The starting design is a 77-residue minibinder against a heme-binding protein from Sporocytophaga, and it sits on the target as a pair of helices preceded by a loop. All structures and outcomes described here come from a structural model and are plausible but untested predictions.

Target sequence: MELNHKQAKEILNAIIFELEKRGKYAVVAIADAHGELLAFEKMDNTKLPSIANAINKAYTAARTQKNTSEIGKALKDPVKGYDIAFYGDPKICGWGGGVPVIANGKVIGAAAVSGLSQEEDEDIAMIGVGHLTVK

Starting design: DDLFGDDDSDEDRRRQILRMLKEYLKRFIQYYRRYKREAKNSKSKKVRREARRMMRRLRAQIRYTREEIRALEEEAN

Computed backbone of the complex, before any changes:
């Protein structure tokens, strides 16, 4: 099963509602299991780097099948961090805020938020994942 | 051999997904409690209504996540 457009919009809309409720501004990206963009929204008053960052977080979470915060922790390891930095894929990033979407025992896509603290970006992305309609 | 961890083994992949699902379950339960409080206490009718909607979604997702954890644990046996 792969994350479809309707599911991606459900996750995205839940994230946007949460951001609006908190009075916060961010960029949101939802990717499929291959890391390709399914849904995207840039709120007003967001930083320009957050556009690419949100997309790269969703890409990274989908393809590595890990939270981007976990990738960020691995980047601090002297050996693994060097290997990740020279992996050769410039879209791989270690900024927290990207999380996999899991169904039927596998990663089917990813959700990402960029523009806030890494902890708040991840929290809101996870709230979106919790909104997912299964089936 | 994977730069981001062992991904050559079905058992390693299953253990990784299981760890993630247990962490996700914890967060979904925390979010459910947060929205329950909002449904009771928010001054905004719109926020209360959406909190109740999120509670229904999270209840279903918590149930589904528990079932997935159970299924993965049974595969290990």
């Amino acid at each position: 099963m792969e994350l479809n457009h309707k599911q991606a919009k459900e996750i995205l809309n839940a994230i946007i509602f949460e951001l609006e409720k908190r009075g916060k501004y961010a960029v949101v990206a939802i990717a499929d299991a291959h890391g390709e963009l399914l849904a995207f929204e840039k709120m007003d008053n967001t930083k320009l780097p957050s556009i690419a960052n949100a997309i790269n977080k969703a890409y990274t979470a989908a393809r590595t099948q890990k939270n981007t915060s976990e990738i960020g922790k691995a980047l601090k390891d002297p050996v693994k961090g060097y290997d990740i930095a020279f992996y050769g894929d410039p879209k791989i990033c270690g900024w927290g805020g990207g999380v996999p979407v899991i169904a039927n025992g596998k990663v089917i896509g990813a959700a990402a938020v960029s523009g806030l603290s890494q902890e708040e970006d991840e929290d809101i992305a996870m709230i979106g994942v919790g909104h997912l309609t299964v089936k | 051999d994977d730069l981001f961890g062992d991904d050559d083994s079905d058992e390693d992949r299953r253990r990784q997904i299981l760890r993630m699902l247990k962490e996700y379950l914890k967060r979904f339960i925390q979010y459910y409690r947060r929205y329950k409080r909002e449904a009771k206490n928010s001054k905004s009718k719109k926020v209360r209504r959406e909190a109740r909607r999120m509670m229904r979604r999270l209840r279903a997702q918590i149930r589904y996540t528990r079932e997935e954890i159970r299924a993965l644990e049974e595969e290990a046996n």

The binder's first helix lays M20, L21, Y24, F28 and Y31 across a largely nonpolar target surface formed by P100, I102, M126, I127, V129 and G130. Alongside, binder R27, R34 and E38 form salt bridges with target E122, D123 and K21, respectively. The second helix runs past target G130 and H131 to the turn at N104 and G105, while the binder's loop residues L3 and F4 reach a patch around target I84 and Y87. Each variant is built on, and compared with, the current lead, which is initially this design.

The first variant combines Y24I in the first helix with L58N and Q61Y in the second, and is predicted to bind far worse. Binder Y24 had hydrogen-bonded to the backbone of target P100 and rested against I102 and M126, while binder L58 and Q61 covered target G130. Isoleucine cannot make that hydrogen bond, and asparagine puts a polar group at a nonpolar contact. The variant has no reliable placement on the target, so the individual effects cannot be separated.

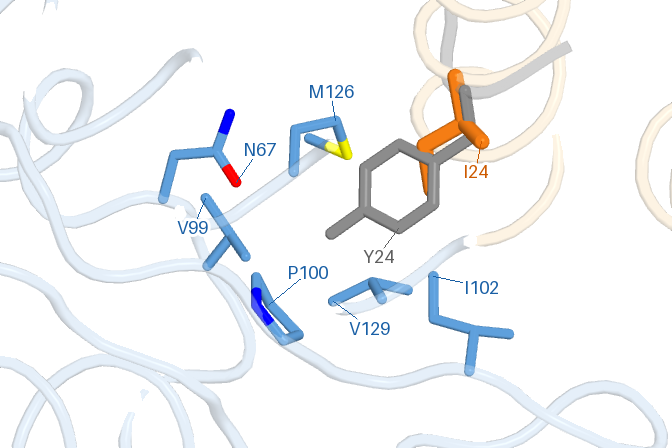
Y24I near target P100, I102 and M126, with the old side chain in gray, the new one in orange and target residues in blue. In every panel, a dashed line is a polar contact in that particular model; the text counts only contacts that most of the models share.

K45R, in the second helix, leaves predicted affinity essentially unchanged. Neither side chain makes lasting contact with the target, and the positive charge is conserved. The mutation is not kept.

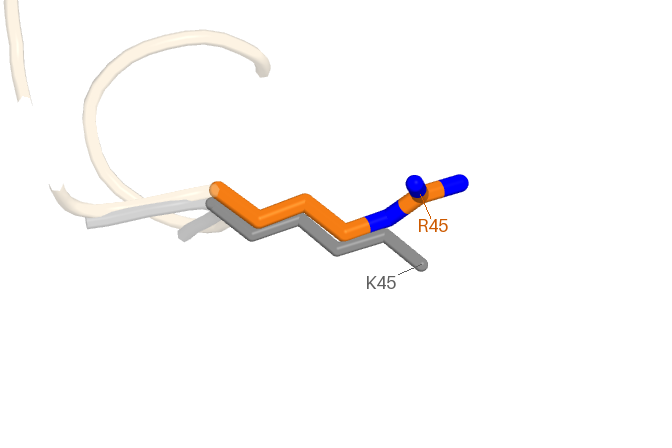
K45R, with no target residue near enough to be drawn.

A variant carrying F4I in the loop and R57Y and E68L in the second helix ranks worse. Binder F4 had spanned target T64, I71, I84, Y87 and I92, whereas the smaller isoleucine reaches only Y87. Binder Y57 stays against target H131 but loses the arginine's hydrogen bond to T133, and binder L68 cannot reproduce the hydrogen bonds to the backbone of target N104 and G105. Any of these losses could contribute, and a few new contacts elsewhere apparently do not offset them.

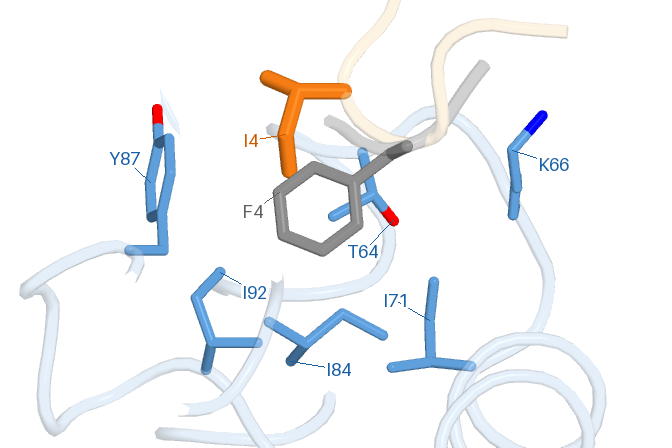
F4I among target T64, I71, I84, Y87 and I92.

With L3I in the loop and L58K and Y64M in the second helix, predicted affinity is much lower. The model finds no convincing binding arrangement. Binder L3 had touched target D83, I84 and Y87, and isoleucine preserves its nonpolar character. The other mutations are more drastic, placing a charge where binder L58 met target G130 and removing the hydroxyl with which binder Y64 bonded to target N104.

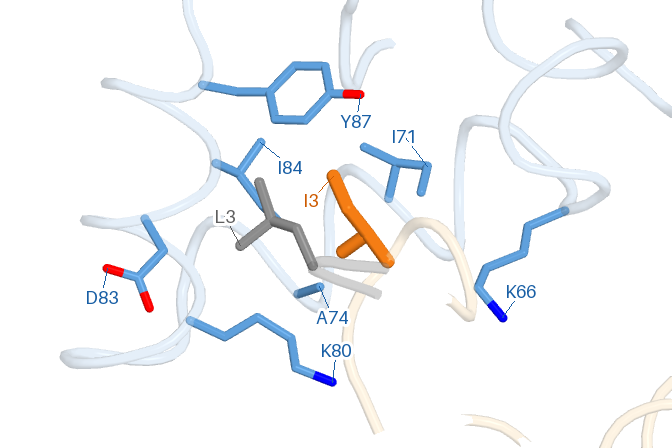
L3I near target D83, I84 and Y87, with the variant superimposed on the earlier design's pose.

Y31H, in the first helix, is predicted to bind better. Binder Y31 had hydrogen-bonded to both the side chain and the backbone of target D123. Histidine keeps the side-chain bond and still lies against target M126 and I127. Elsewhere, binder Y24 gains a hydrogen bond to target N67, and binder Y35 loses contact with target I127. A smaller polar ring may fit this boundary between acidic and nonpolar residues more comfortably, although the contacts do not fully explain the gain. The Y31H design becomes the current lead.

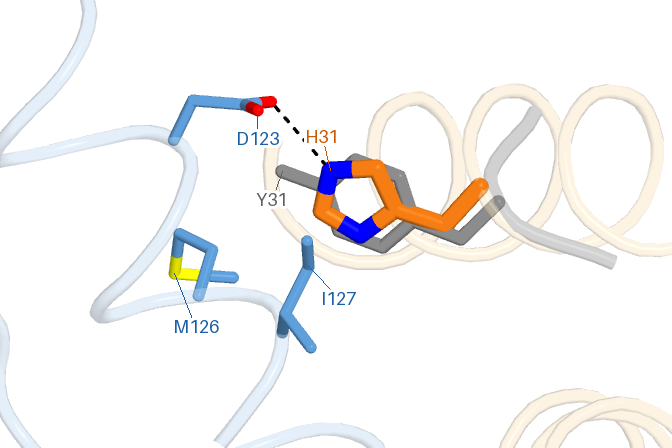
Y31H beside target D123, M126 and I127.

The first-helix mutations F28T, R34S and Y35K together are far inferior by the score. They remove the ring covering target M126, V129 and G130, the salt bridge to target D123, and the tyrosine that hydrogen-bonded to target E18. The binder no longer settles into a dependable pose, and no one mutation can be singled out.

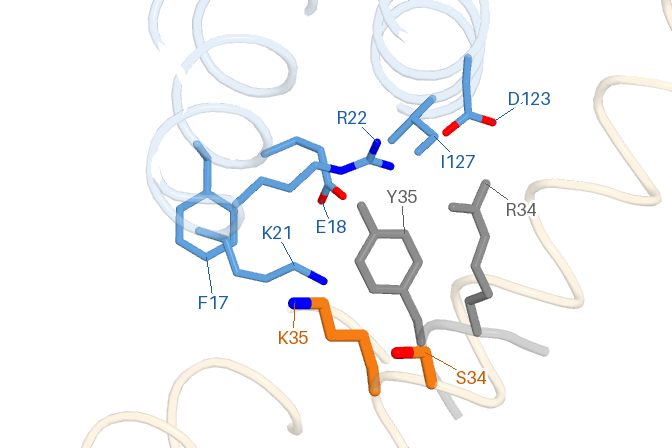
Y35K and R34S near target E18, K21, R22 and D123.

Combining E23D and Y24G in the first helix with R57E in the second gives a variant that ranks much worse. Binder D23, like the glutamate before it, is marginal to the interface, and binder E57 still touches target H131, now with a hydrogen bond. The conspicuous change is at binder position 24, where glycine gives up the hydrogen bonds to target N67 and P100 and the packing with I102. This lost side chain, along with glycine's poor helix propensity, is a likely but not isolated cause.

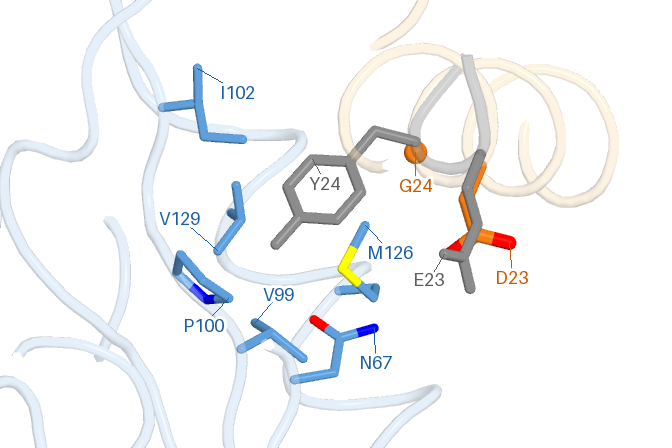
Y24G and E23D near target N67, P100, I102 and M126.

L3I on its own ranks about level with the current lead and is not kept. The binder's loop residue trades contact with target T64 and Y87 for contact with I84, suggesting that this patch accepts either aliphatic shape. The result also points toward L58K or Y64M as the source of the earlier drop, although that variant predates Y31H.

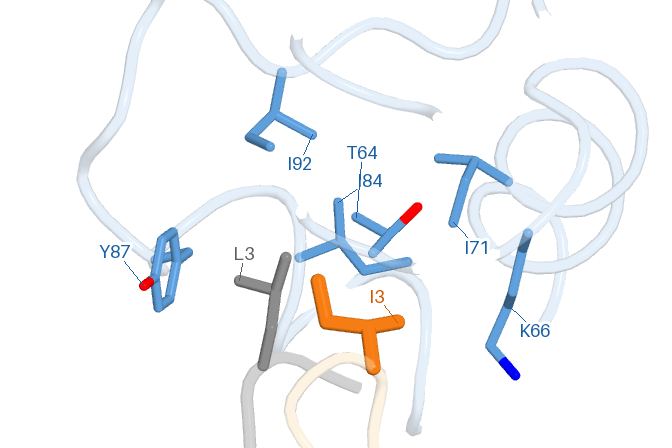
L3I near target T64, I84 and Y87.

Predicted affinity is far lower when H31K in the first helix is joined by L58Q and E68H in the second. No trustworthy complex emerges. Lysine could in principle pair with target D123, but it lacks the ring that lay against M126 and I127. Glutamine makes the contact with target G130 polar, and histidine may not reach the backbone of target N104 and G105 as binder E68 did.

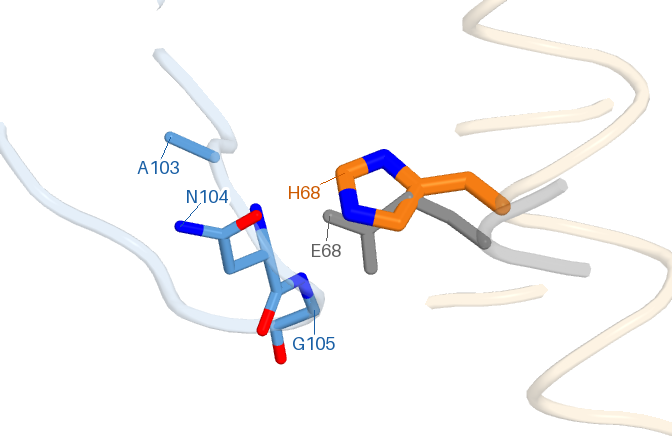
E68H beside target A103, N104 and G105.

R53E, in the second helix, is predicted to bind worse. Binder R53 only grazes target H131, and the glutamate has no persistent partner, so direct contacts explain little. One possibility is that the charge reversal is unfavorable toward a target face bearing several acidic residues.

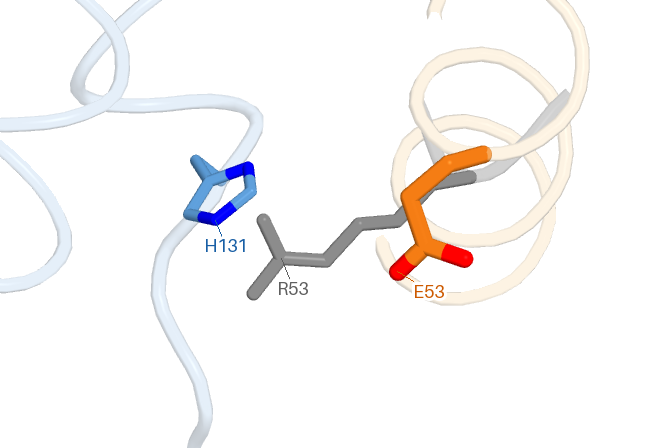
R53E near target H131.

A variant with F28L and E38N in the first helix and Q61N in the second ranks far worse. Leucine replaces the flat ring over target M126, V129 and G130, and binder N38 cannot form the salt bridge to target K21. Binder Q61, only lightly in touch with target V129, G130, L132 and V134, is shortened. The model cannot place this variant with confidence, leaving each mutation's share unknown.

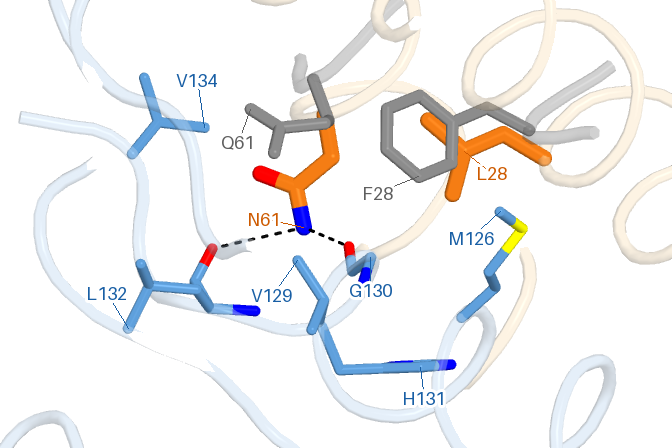
Q61N and F28L near target M126, V129, G130 and V134.

R13E, early in the first helix, makes no appreciable difference to the score and is not kept. Binder R13 just brushes target Q65, and the glutamate makes no sustained contact. Unlike binder position 53, this peripheral site tolerates a charge reversal.

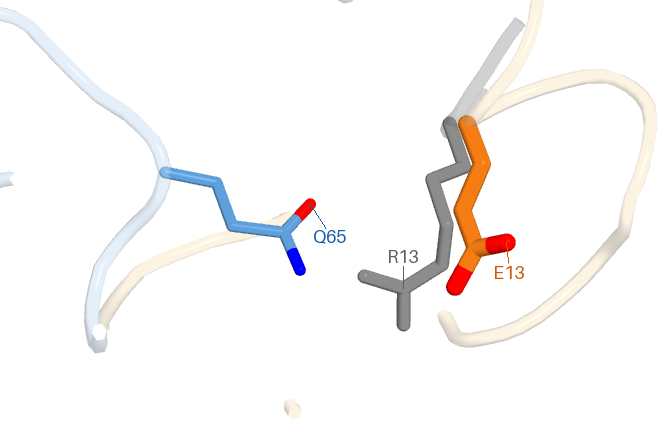
R13E near target Q65.

When L3I and R13E are combined with L58G in the second helix, the variant is inferior by the score. Binder I3 shifts to target D83 and I84, and E13 remains away from the target. Since each of those mutations is neutral alone, L58G is the probable cause. It removes the contact with target G130, which, having no side chain itself, presumably relies on the binder to fill the space above it. Glycine may also weaken the binder's helix.

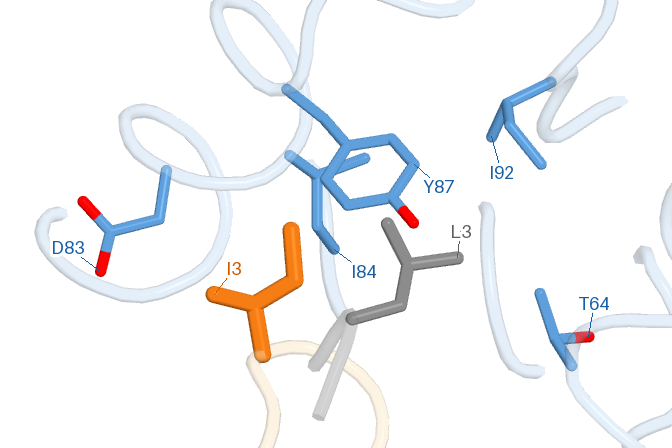
L3I near target T64, D83, I84 and Y87.

F28H, in the first helix, is predicted to bind about as well as the current lead and is not kept. Histidine retains contact with target V129 but not with M126 or G130, while binder H31 gains packing with target D123. Full phenylalanine coverage therefore appears dispensable, at least when another flat ring takes its place.

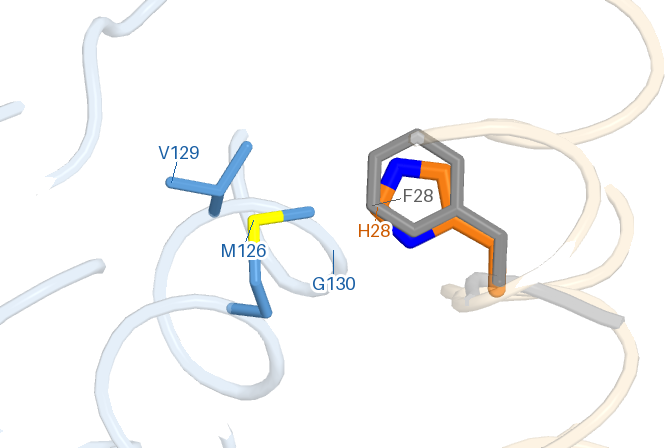
F28H over target M126, V129 and G130.

The loop mutation L3F leaves the ranking much as it was and is also set aside. The larger side chain exchanges target T64 and Y87 for K66, I71, A74 and I84, and its backbone hydrogen-bonds to K66. That broader contact brings no predicted gain, consistent with an adaptable loop that has several comparable ways to sit.

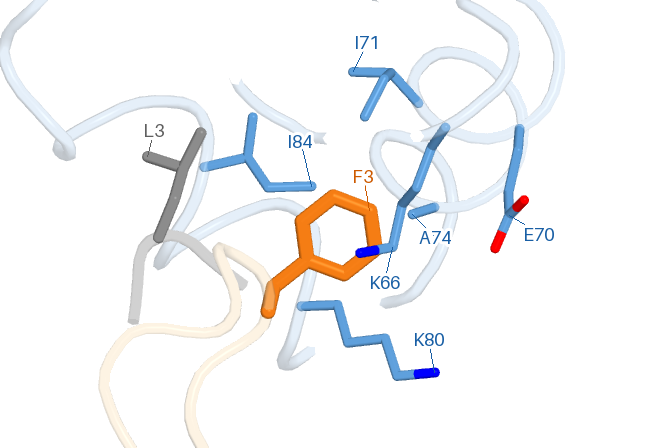
L3F near target K66, I71, A74 and I84, with the old binder superimposed on the new pose.

E23H and F28Y in the first helix, with R53V in the second, are predicted to bind far worse. Binder H23 touches target M126 and removes a close approach of like charges with E122, while binder V53 loses the slight contact with target H131. Binder Y28 hydrogen-bonds to the backbone of target M126 and G130 but no longer packs with V129 or G130. Binder Y24 also loses its bond to target N67 and its packing with P100. The added hydroxyl may displace the helix, though the other mutations could contribute.

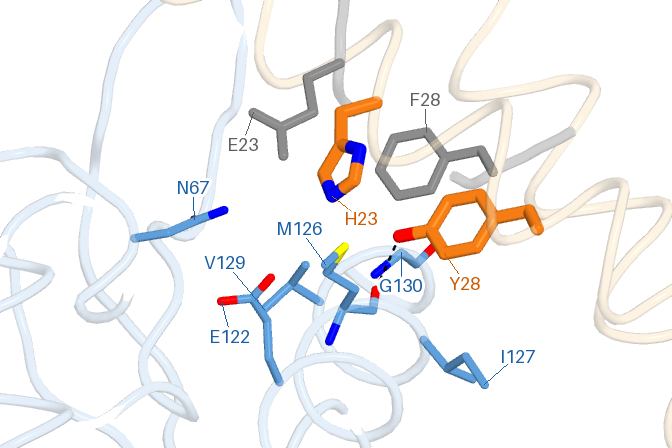
F28Y and E23H near target E122, M126, V129 and G130.

R27N alone, in the first helix, makes predicted affinity much lower. Asparagine still touches target M126 but is too short, and lacks the charge, to maintain the salt bridge with E122. Binder H31 also loses its contact with target M126. This isolated mutation suggests that a long, positive side chain at the acidic edge of the site helps hold the helix in position.

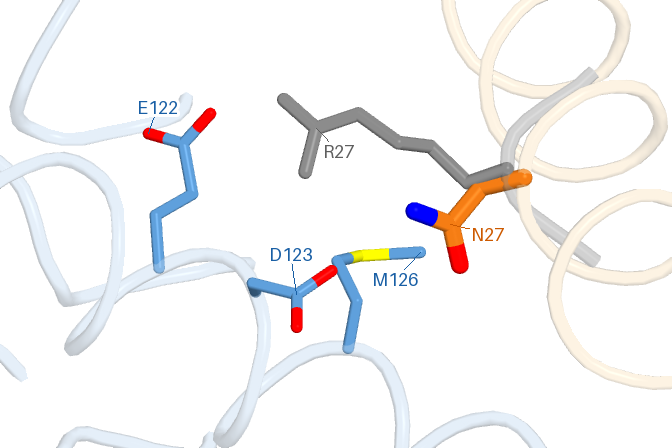
R27N beside target E122, D123 and M126.

The combination of F4Y in the loop, M20Q in the first helix and L58F in the second ranks far worse. Binder Y4 leaves target I92 for R63 and Y87 while staying against T64. Binder Q20 gives up packing with target Q65 and P100 and hydrogen-bonds to N67, which binder Y24 ceases to do. Binder F58 extends from target G130 to I127, and binder R34 switches from target D123 to E18. Extra polarity at position 20 or extra bulk at 58 may disturb the binder's seating, but neither is tested alone.

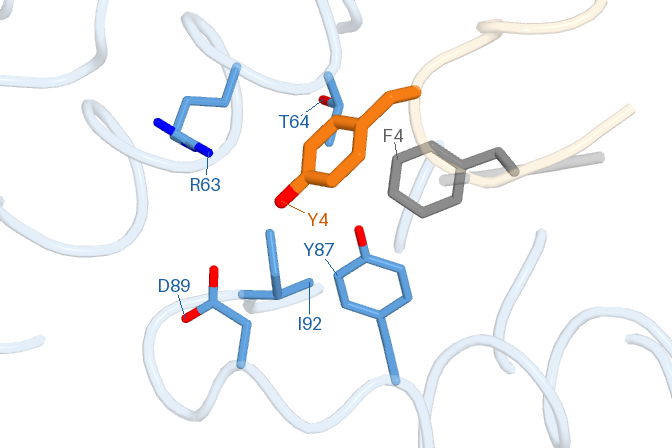
F4Y near target R63, T64, Y87 and I92, with the old binder superimposed on the new pose.

A variant with R34Y in the first helix and E68Q and A76L in the second is superior by the score. Binder R34 had paired with target D123 but lay close to the positive R22. Tyrosine removes that repulsion, hydrogen-bonds to target E18 and K21, and rests against E18, while binder R27 now bridges to D123 as well as E122. Binder Q68 preserves the hydrogen bonds to the backbone of target N104 and G105, and binder L76 stays clear of the target. Binder Q16 also gains contacts with target Q65 and K66. R34Y offers the most visible explanation, but the credit belongs to the set, and all three mutations are carried forward.

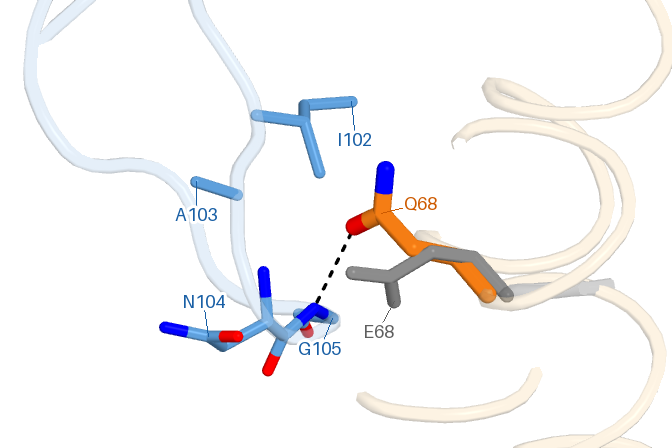
E68Q beside target A103, N104 and G105.

This design is the best overall. It differs from the start by Y31H, R34Y, E68Q and A76L, is predicted to bind better, and has a confidently modelled interface.

Final design: DDLFGDDDSDEDRRRQILRMLKEYLKRFIQHYRYYKREAKNSKSKKVRREARRMMRRLRAQIRYTREQIRALEEELN

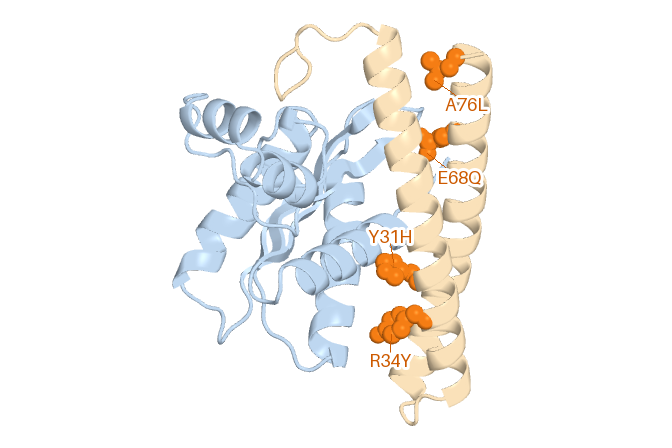
The final complex, with the target in pale blue, the binder in pale orange and side chains that differ from the start as orange spheres.

The predictions favor a binder whose first helix covers the nonpolar surface from target P100 and I102 to M126 and G130, with polar partners along its edges. The clearest evidence from single mutations is for arginine at binder position 27, opposite target E122, and for histidine over tyrosine at 31, beside target D123. Arginine is also preferred to glutamate at binder position 53. Position 28 accepts phenylalanine or histidine over target V129.

Evidence from combined mutations is less direct. It favors methionine at binder position 20, tyrosine at 24 to combine packing with hydrogen bonds to target N67 and P100, and leucine at 58 over target G130. The best design also uses binder Y34, Y35 and E38 against target E18 and K21, phenylalanine at binder position 4 against target Y87 and I92, and the hydrogen-bonding side chains of binder Y64 and Q68 at the target's N104 turn. Binder positions 3, 13 and 45 tolerate the substitutions tried singly, without predicted benefit.

The predictions argue against losing the charge and reach of binder R27, stripping the ring from position 24, or replacing L58 with glycine or a polar residue. Additional contacts alone do not ensure higher predicted affinity, particularly when they come at the expense of the first helix's existing ones.